Client: The target is a DNA replication protein from Erysipelotrichaceae, possibly a single domain of it. Its sequence is: MMRRDEYDILFHSLKQMRLSGMAEELERQFSDPNTDLMCGDERIIRLIRAEMELRHTKKLNRLVKKSNIRYPQASIDSTIEEPSRKLDAATIYKLAECSWIREKRNLIITGLTGAGKSWCACALGMSAMQKMYTVYYDSTEHLLQKLHACINTRELMEKMEELRNFDVLILDDSGLMNFDFDMCRNLFQLIDLREGRASTIIVSQYPVSEWFELFSSHTYADATLDRIMSTAYRLDFQGESLRRK

The starting binder is a nanobody: EVQLVESGGGLVQAGGSLRLFCAASGFTFSKSDMAWLRQAPGKRREWVADISSGGDTDYADSVKDRFTISRDNAKNTVSLQMNSLKPEDTAIYFCARVYVNDILTTGGEVLDVIYWGQGTQVTVSS

Backbone model:
Amino acid sequence: MMRRDEYDILFHSLKQMRLSGMAEELERQFSDPNTDLMCGDERIIRLIRAEMELRHTKKLNRLVKKSNIRYPQASIDSTIEEPSRKLDAATIYKLAECSWIREKRNLIITGLTGAGKSWCACALGMSAMQKMYTVYYDSTEHLLQKLHACINTRELMEKMEELRNFDVLILDDSGLMNFDFDMCRNLFQLIDLREGRASTIIVSQYPVSEWFELFSSHTYADATLDRIMSTAYRLDFQGESLRRK
Amino acid sequence: EVQLVESGGGLVQAGGSLRLFCAASGFTFSKSDMAWLRQAPGKRREWVADISSGGDTDYADSVKDRFTISRDNAKNTVSLQMNSLKPEDTAIYFCARVYVNDILTTGGEVLDVIYWGQGTQVTVSS
Repeated sequence: MMRRDEYDILFHSLKQMRLSGMAEELERQFSDPNTDLMCGDERIIRLIRAEMELRHTKKLNRLVKKSNIRYPQASIDSTIEEPSRKLDAATIYKLAECSWIREKRNLIITGLTGAGKSWCACALGMSAMQKMYTVYYDSTEHLLQKLHACINTRELMEKMEELRNFDVLILDDSGLMNFDFDMCRNLFQLIDLREGRASTIIVSQYPVSEWFELFSSHTYADATLDRIMSTAYRLDFQGESLRRK
Repeated sequence: EVQLVESGGGLVQAGGSLRLFCAASGFTFSKSDMAWLRQAPGKRREWVADISSGGDTDYADSVKDRFTISRDNAKNTVSLQMNSLKPEDTAIYFCARVYVNDILTTGGEVLDVIYWGQGTQVTVSS
């Protein structure tokens, strides 16, 4: 049983040490008469757990803020609940375990407008950040425009290195516009830098067979698509994919 | 520049044979999977046959045992030997560079076409 003066010293000391999660749990334990029934080992475990949970929440909030994610409210459950998507729930939950991120595999999400592609991509991004992976989201056109604005070689390569280091890059609205030569080059450089090192989610309303003609450079089209496709998993939201079997 | 150029199409009587050729350039052909697709008038483009970089082949049920896909990595060519031709084989035939991928959401395999050529016309008269 802790005296008031001993409690006040410990609480103040935890605050000074920047262990606010422990301090708040200590206050809760001191205020709850049922805590006297706990063994000391359980009290200590709860103090440590409270601090770990607070630090996890703070880090998650920083990851989500830095991610620029479009739908931070997106979840796997809400993605599966939409009946018109006809998604295999077991497959989507398996993707949320993030083995594809550890394997450095890409995801390609295609399908008709309004089929929930962007929502699913963001839900997978949120699941990845729950496991402390870093994520960055942008529309493909907007990202390529930002890279073009950095025509200075040092600034461009610094921004490319930043984008290379995200565990997951979500490129949304891919294929809404044709890619001019500079966009082709920058997209290739970004995809090449990430190949075998990090995972990319590509979202497009167009089937993969139509992507080649979006590129103004056939050489960059071939090189870029080869790198995207060679390690990709496919999610098809009621699209018109060419079936083999 | 990447190019796929098909040749060998033409008019043939039912029961006859044709051999299609595809000349490839501008990419590493020996590491690429290749396919033949076809499109009949008023219909969607469909898969006919494919051949992996390692030489493994597969065929649509409608052409199995009648068509043979082959490749020559020294000449950067893919060919399609078409025997016992039927009027329903009438189509524009396209050579394509492809990836065969699993679809996680529905199961099965998809042929992700990276690009294809201009095609060659095959017409089978009755």

Where does it sit?

Consultant: Across several target helices, a short strand at A232 to R234, and the C-terminal loop carrying L242, R243, R244 and K245. The binder's CDR3 makes most of the contacts, helped by CDR2 and the framework. Numbering is sequential along each chain, with no antibody scheme. All structures and binding effects here come from computation rather than measurement.

Client: The start is our working design, and its N101, in CDR3, rests against target R234. What does N101V do?

Consultant: Predicted affinity is lower. The variant has no reliable pose, so contacts cannot tell us why.

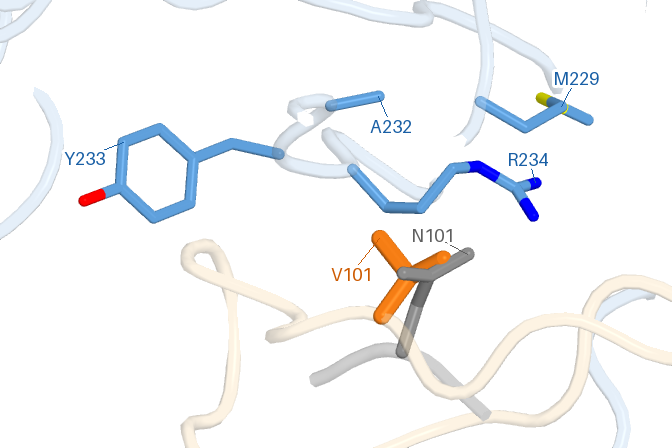
N101V near target M229, A232, Y233 and R234, with the old side chain gray, the new one orange and target residues blue. Here and below, any dashes link polar atoms that lie close in one sampled model; only those that persist from model to model count as bonds in the text.

Client: What about Y99D/T106S/D112P/I114L, all in CDR3? Binder Y99 hydrogen-bonds to target D226 and T106 to target R243, while D112 forms a salt bridge with target R234 and I114 grazes target F212.

Consultant: Predicted affinity is far lower, with no trustworthy placement. Aspartate beside target D226 could be repelled, and proline cannot keep the salt bridge, but no single edit can be blamed.

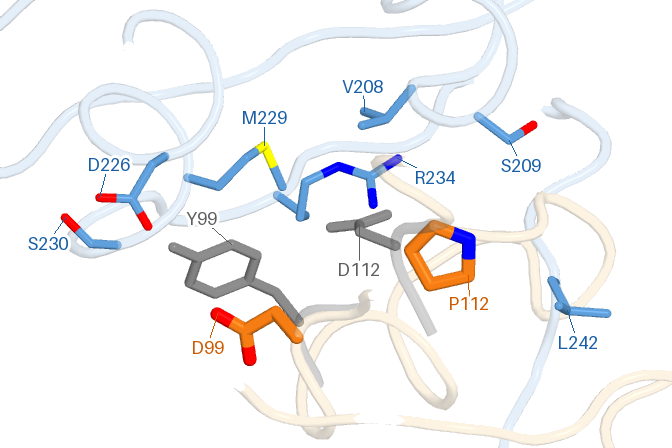
Y99D and D112P overlaid on the working design's pose, near target D226, M229 and R234.

Client: Binder D102, in CDR3, only brushes target R234. How does D102P fare?

Consultant: It gives far higher predicted affinity and becomes the working design. P102 lies against target Y233 and makes a backbone-to-backbone hydrogen bond with R234. Neighbouring binder N101 gains contacts with target M229 and A232, though framework R44 loses its salt bridge to target E240. Proline restricts the backbone, so it probably holds the loop in a shape that suits the target strand.

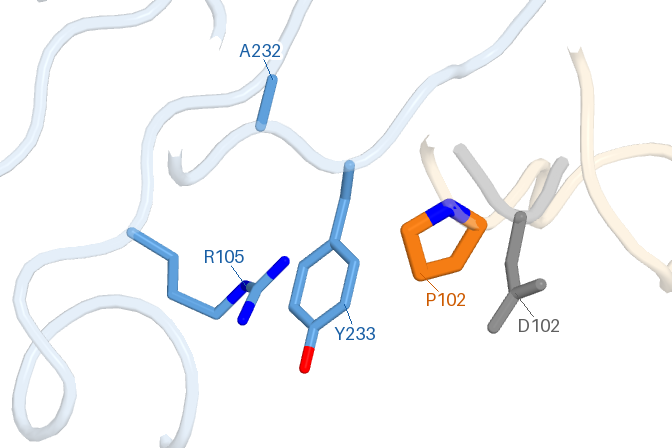
D102P beside target R105, A232 and Y233.

Client: And D50E/P102A/G108L/E109Q? Binder D50 in CDR2 and E109 in CDR3 both form salt bridges with target R244, P102 sits on the target strand, and G108 just reaches target R243.

Consultant: This variant is far lower in predicted affinity and cannot be placed with confidence. Removing the proline and disturbing both acidic partners of target R244 are plausible causes, which it does not separate.

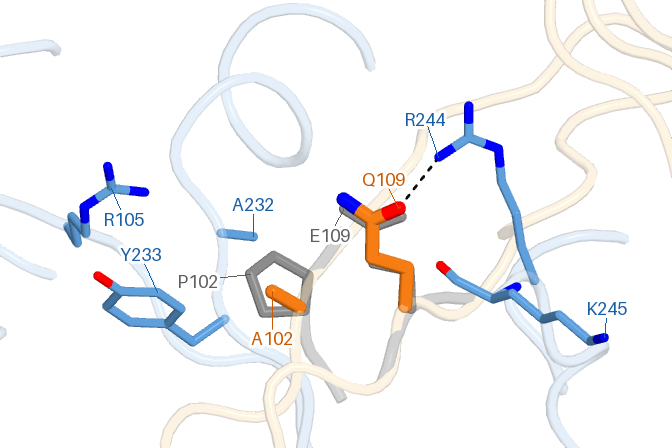
E109Q and P102A with target A232, Y233, R244 and K245.

Client: Consider D58G/N101P/T105I/D112N. Binder D58, in CDR2, pairs with target R244, and D112 with target R234. Binder N101 and T105 hydrogen-bond to the target backbone at M229 and D236, respectively.

Consultant: Predicted affinity drops a long way, and no dependable pose emerges. The edits remove charges facing arginines along with hydrogen-bonding side chains, so the cost may be cumulative.

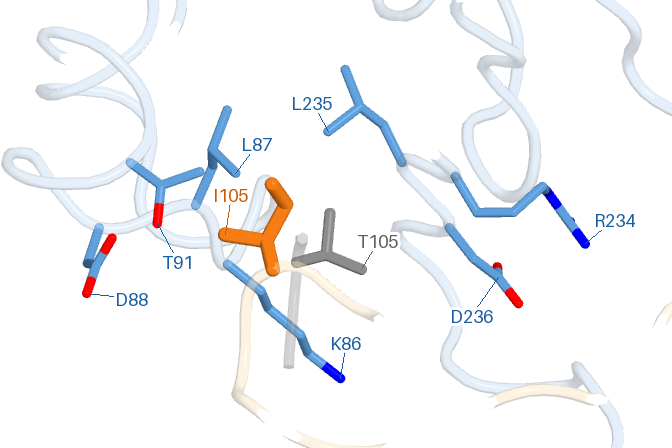
T105I superimposed on the working design's pose, near target L87, T91, L235 and D236.

Client: In CDR3, binder L111 touches target L242, and their backbones share a hydrogen bond. What happens with L111V?

Consultant: Predicted affinity comes out lower, so the working design is unchanged. V111 keeps both interactions and also reaches target R244, so the contacts do not explain the decline.

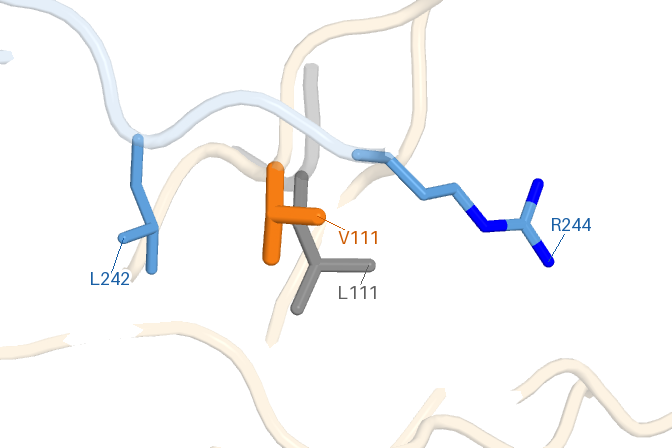
L111V next to target L242 and R244.

Client: What of D58Y/N101V/E109W/L111V? Binder D58 and E109 make salt bridges to target R244, N101 meets target M229 and A232, and L111 lies on target L242.

Consultant: Predicted affinity is higher, and these edits join P102 in the working design. Y58 and W109 both press against target R244, with the backbone hydrogen bond at 109 preserved. V101 spans target A232, Y233 and R234, while V111 holds on to L242.

Aromatic rings can stack against arginine's flat, charged group, which may repay the lost salt bridges while binder D50 still supplies a countercharge. No edit can take the credit alone, however. N101V and L111V each lower predicted affinity as single edits, so either context changes their effect or the other edits outweigh them.

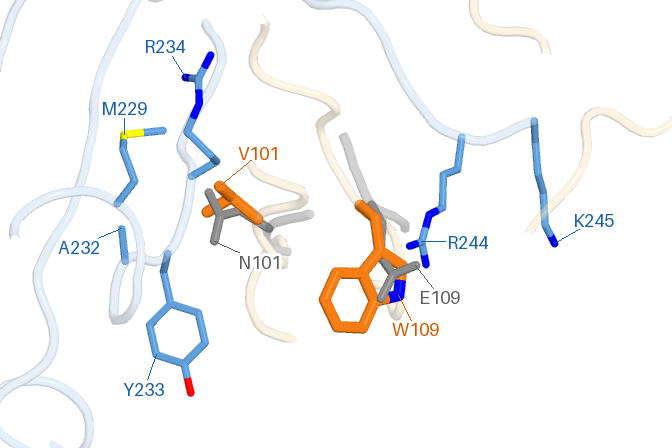
N101V and E109W with target A232, Y233, R234 and R244.

Client: Binder D50 still has its salt bridge with target R244. What does D50Y give?

Consultant: Far lower predicted affinity. Y50 finds no lasting contact, and target R244 also loses its contact with binder V100 and its backbone hydrogen bond with W109. The arginine probably needs this remaining acidic partner, and another ring may crowd it.

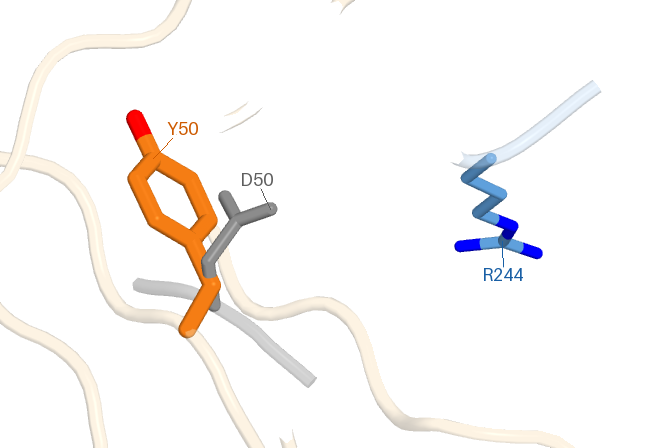
D50Y beside target R244.

Client: Suppose it comes as part of D50Y/V100G/I114L/Y115R. Binder D50 and V100 meet target R244, I114 and Y115 lean on target F212, and Y115 hydrogen-bonds to target D222.

Consultant: Again predicted affinity is far lower, this time without a credible pose. D50Y may be enough to account for that, so we learn little about the other edits.

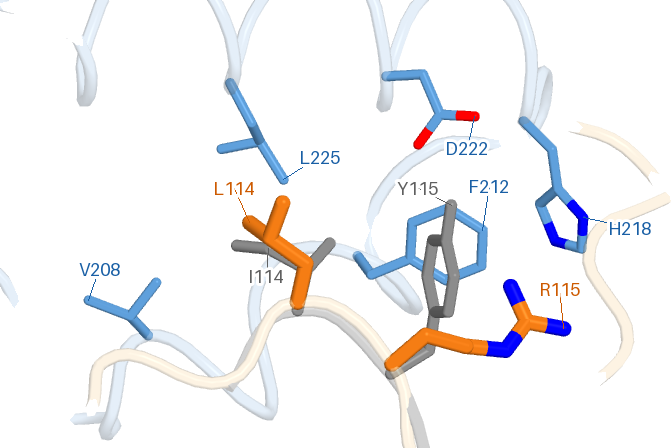
I114L and Y115R placed on the working design's pose, near target F212, H218 and D222.

Client: Binder I103, in CDR3, only skims target T91, R234 and R243. Does I103S matter?

Consultant: Predicted affinity is about the same, and the working design keeps isoleucine. S103 makes only glancing contact with target R234, while binder L104 and T105 trade some contacts for others. This side chain seems to contribute little.

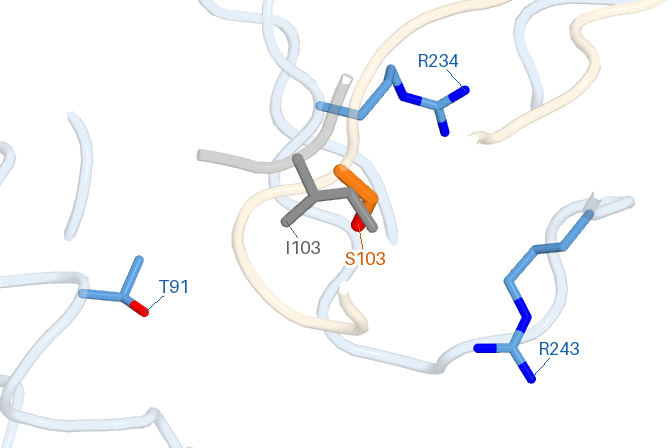
I103S with target T91, R234 and R243.

Client: How about V100I, where the CDR3 valine sits against target R244?

Consultant: There is no appreciable change in predicted affinity, so valine stays. I100 touches the same arginine, which suggests that an extra methyl group fits without adding much.

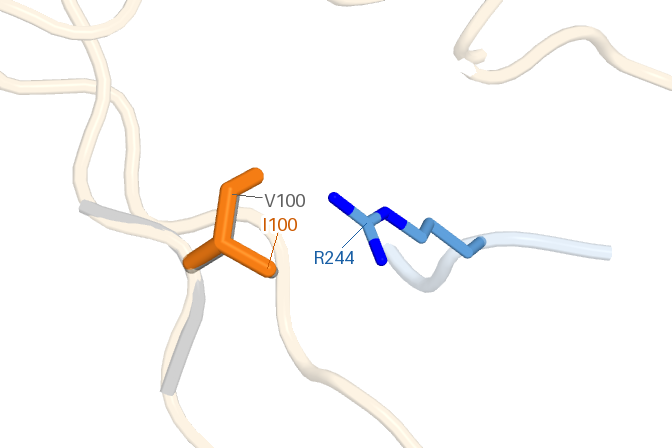
V100I next to target R244.

Client: Binder Y115, at the end of CDR3, contacts target F212 and hydrogen-bonds to D222, both in helices. What follows from Y115S?

Consultant: Predicted affinity holds roughly level, and the edit is not carried forward. S115 has no persistent target contact, and binder V113 loses its backbone hydrogen bond to target S209. The tyrosine's interactions apparently count for less than they seem to.

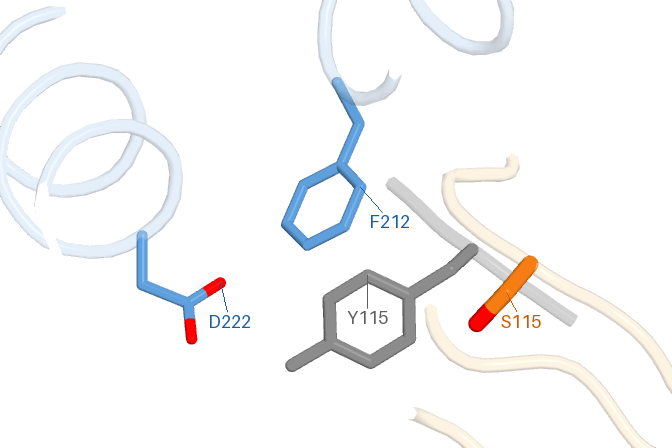
Y115S near target F212 and D222.

Client: And Y115V, replacing that same partner of target F212 and D222?

Consultant: It too leaves predicted affinity essentially unchanged, and tyrosine remains. V115 does not steadily engage the target. With a small polar and a small nonpolar residue both tolerated, the ring looks dispensable.

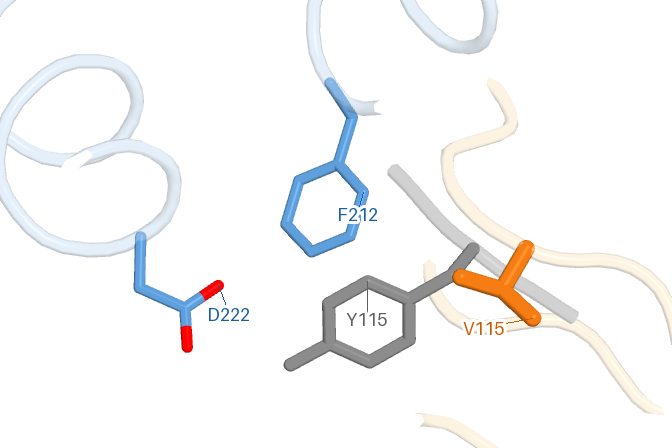
Y115V near target F212 and D222.

Client: Next door, binder I114 also rests on target F212. What is the effect of I114W?

Consultant: Predicted affinity is much lower. W114 lies against target L225 and D226 instead of F212, and binder Y99 stops packing against D226. The large ring probably intrudes where that tyrosine meets the helix.

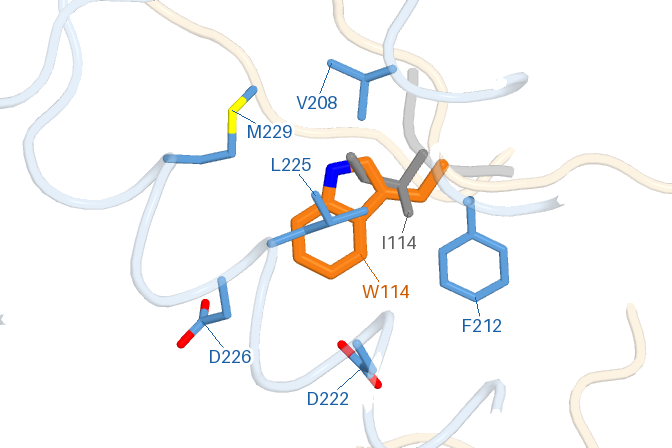
I114W among target F212, L225, D226 and M229.

Client: Binder V110, in CDR3, touches target R234 and S241. How does V110Y compare?

Consultant: It falls far below the working design in predicted affinity. Y110 adds contacts with target D236 and R243, but binder P102 loses its backbone hydrogen bond to target R234, and V111 its packing against target L242. The bulk likely pushes the loop off interactions worth more than the new ones.

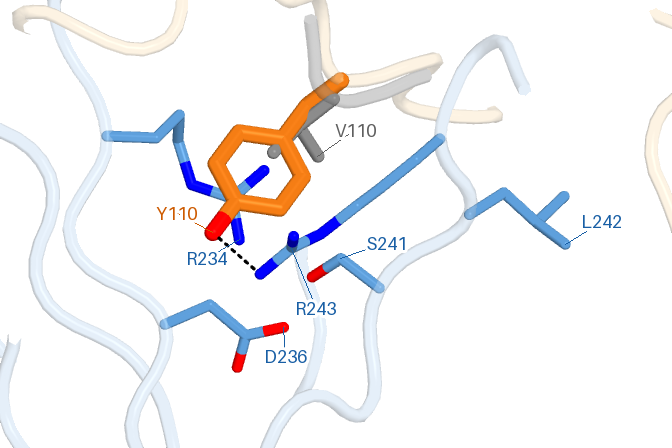
V110Y among target R234, D236, S241 and R243.

Client: What about D50Y/Y58W/V101Y/P102Y? Binder D50 and Y58 engage target R244, while V101 and P102 run along the target strand around Y233.

Consultant: The result is far lower predicted affinity and an uncertain pose. The variant includes D50Y, costly by itself, and gives up the proline. Larger rings might also crowd the strand, but the effects cannot be untangled.

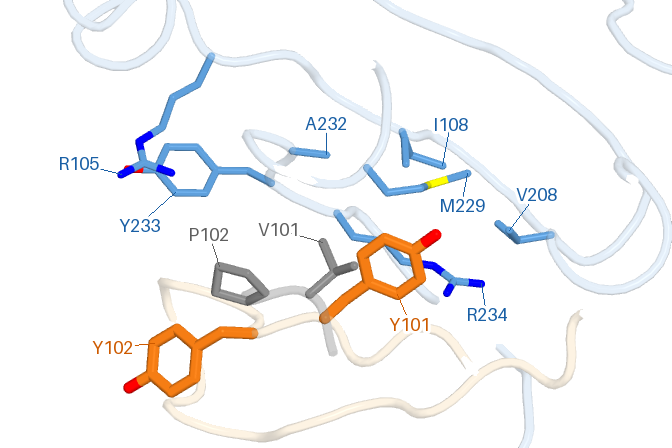
V101Y and P102Y with target M229, A232, Y233 and R234.

Client: Back at binder V100, against target R244, what does V100W do?

Consultant: It lowers predicted affinity. W100 makes no stable target contact, and binder L37 and V111 both lose their packing against target L242. Since isoleucine is tolerated here, tryptophan probably exceeds the available room and shifts the target's C-terminal loop.

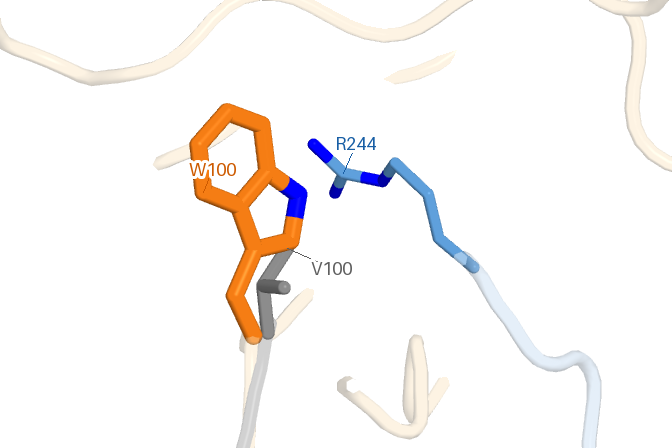
V100W beside target R244.

Client: Which design ranks best overall?

Consultant: The one carrying D58Y/N101V/D102P/E109W/L111V. Its predicted affinity is far higher than the start's, and its modelled interface is moderately confident. Its sequence is: EVQLVESGGGLVQAGGSLRLFCAASGFTFSKSDMAWLRQAPGKRREWVADISSGGDTYYADSVKDRFTISRDNAKNTVSLQMNSLKPEDTAIYFCARVYVVPILTTGGWVVDVIYWGQGTQVTVSS

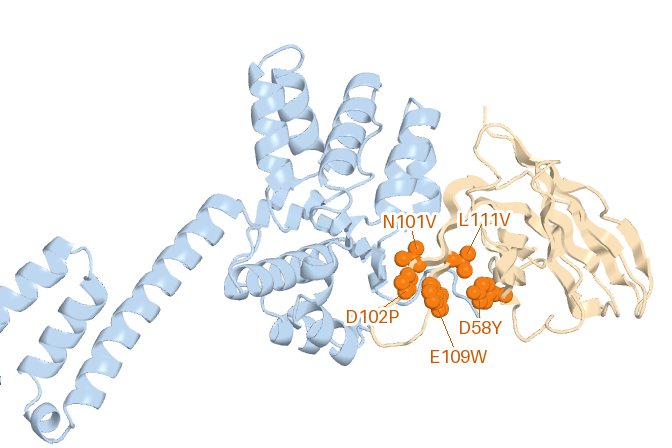
The whole final complex, with the target pale blue, the binder pale orange and side chains that differ from the start as orange spheres.

Client: So what does this target want from a binder?

Consultant: The predictions favor a CDR3 that pairs its backbone with the target strand and C-terminal loop. Proline at binder 102, against target Y233 and R234, has the clearest support. Around target R244 they favor aspartate at binder 50, with tyrosine at 58 and tryptophan at 109, although those rings are supported only as a set with valines at 101 and 111.

They also favor modest aliphatic side chains on the binder: valine or isoleucine at 100, valine at 110 and isoleucine at 114. Binder Y99 and D112, facing target D226 and R234, look worth keeping, though neither is edited alone. Binder positions 103 and 115 tolerate smaller residues. The things to avoid are losing the acid at 50, replacing the proline, and putting large aromatic rings at 100, 110 or 114.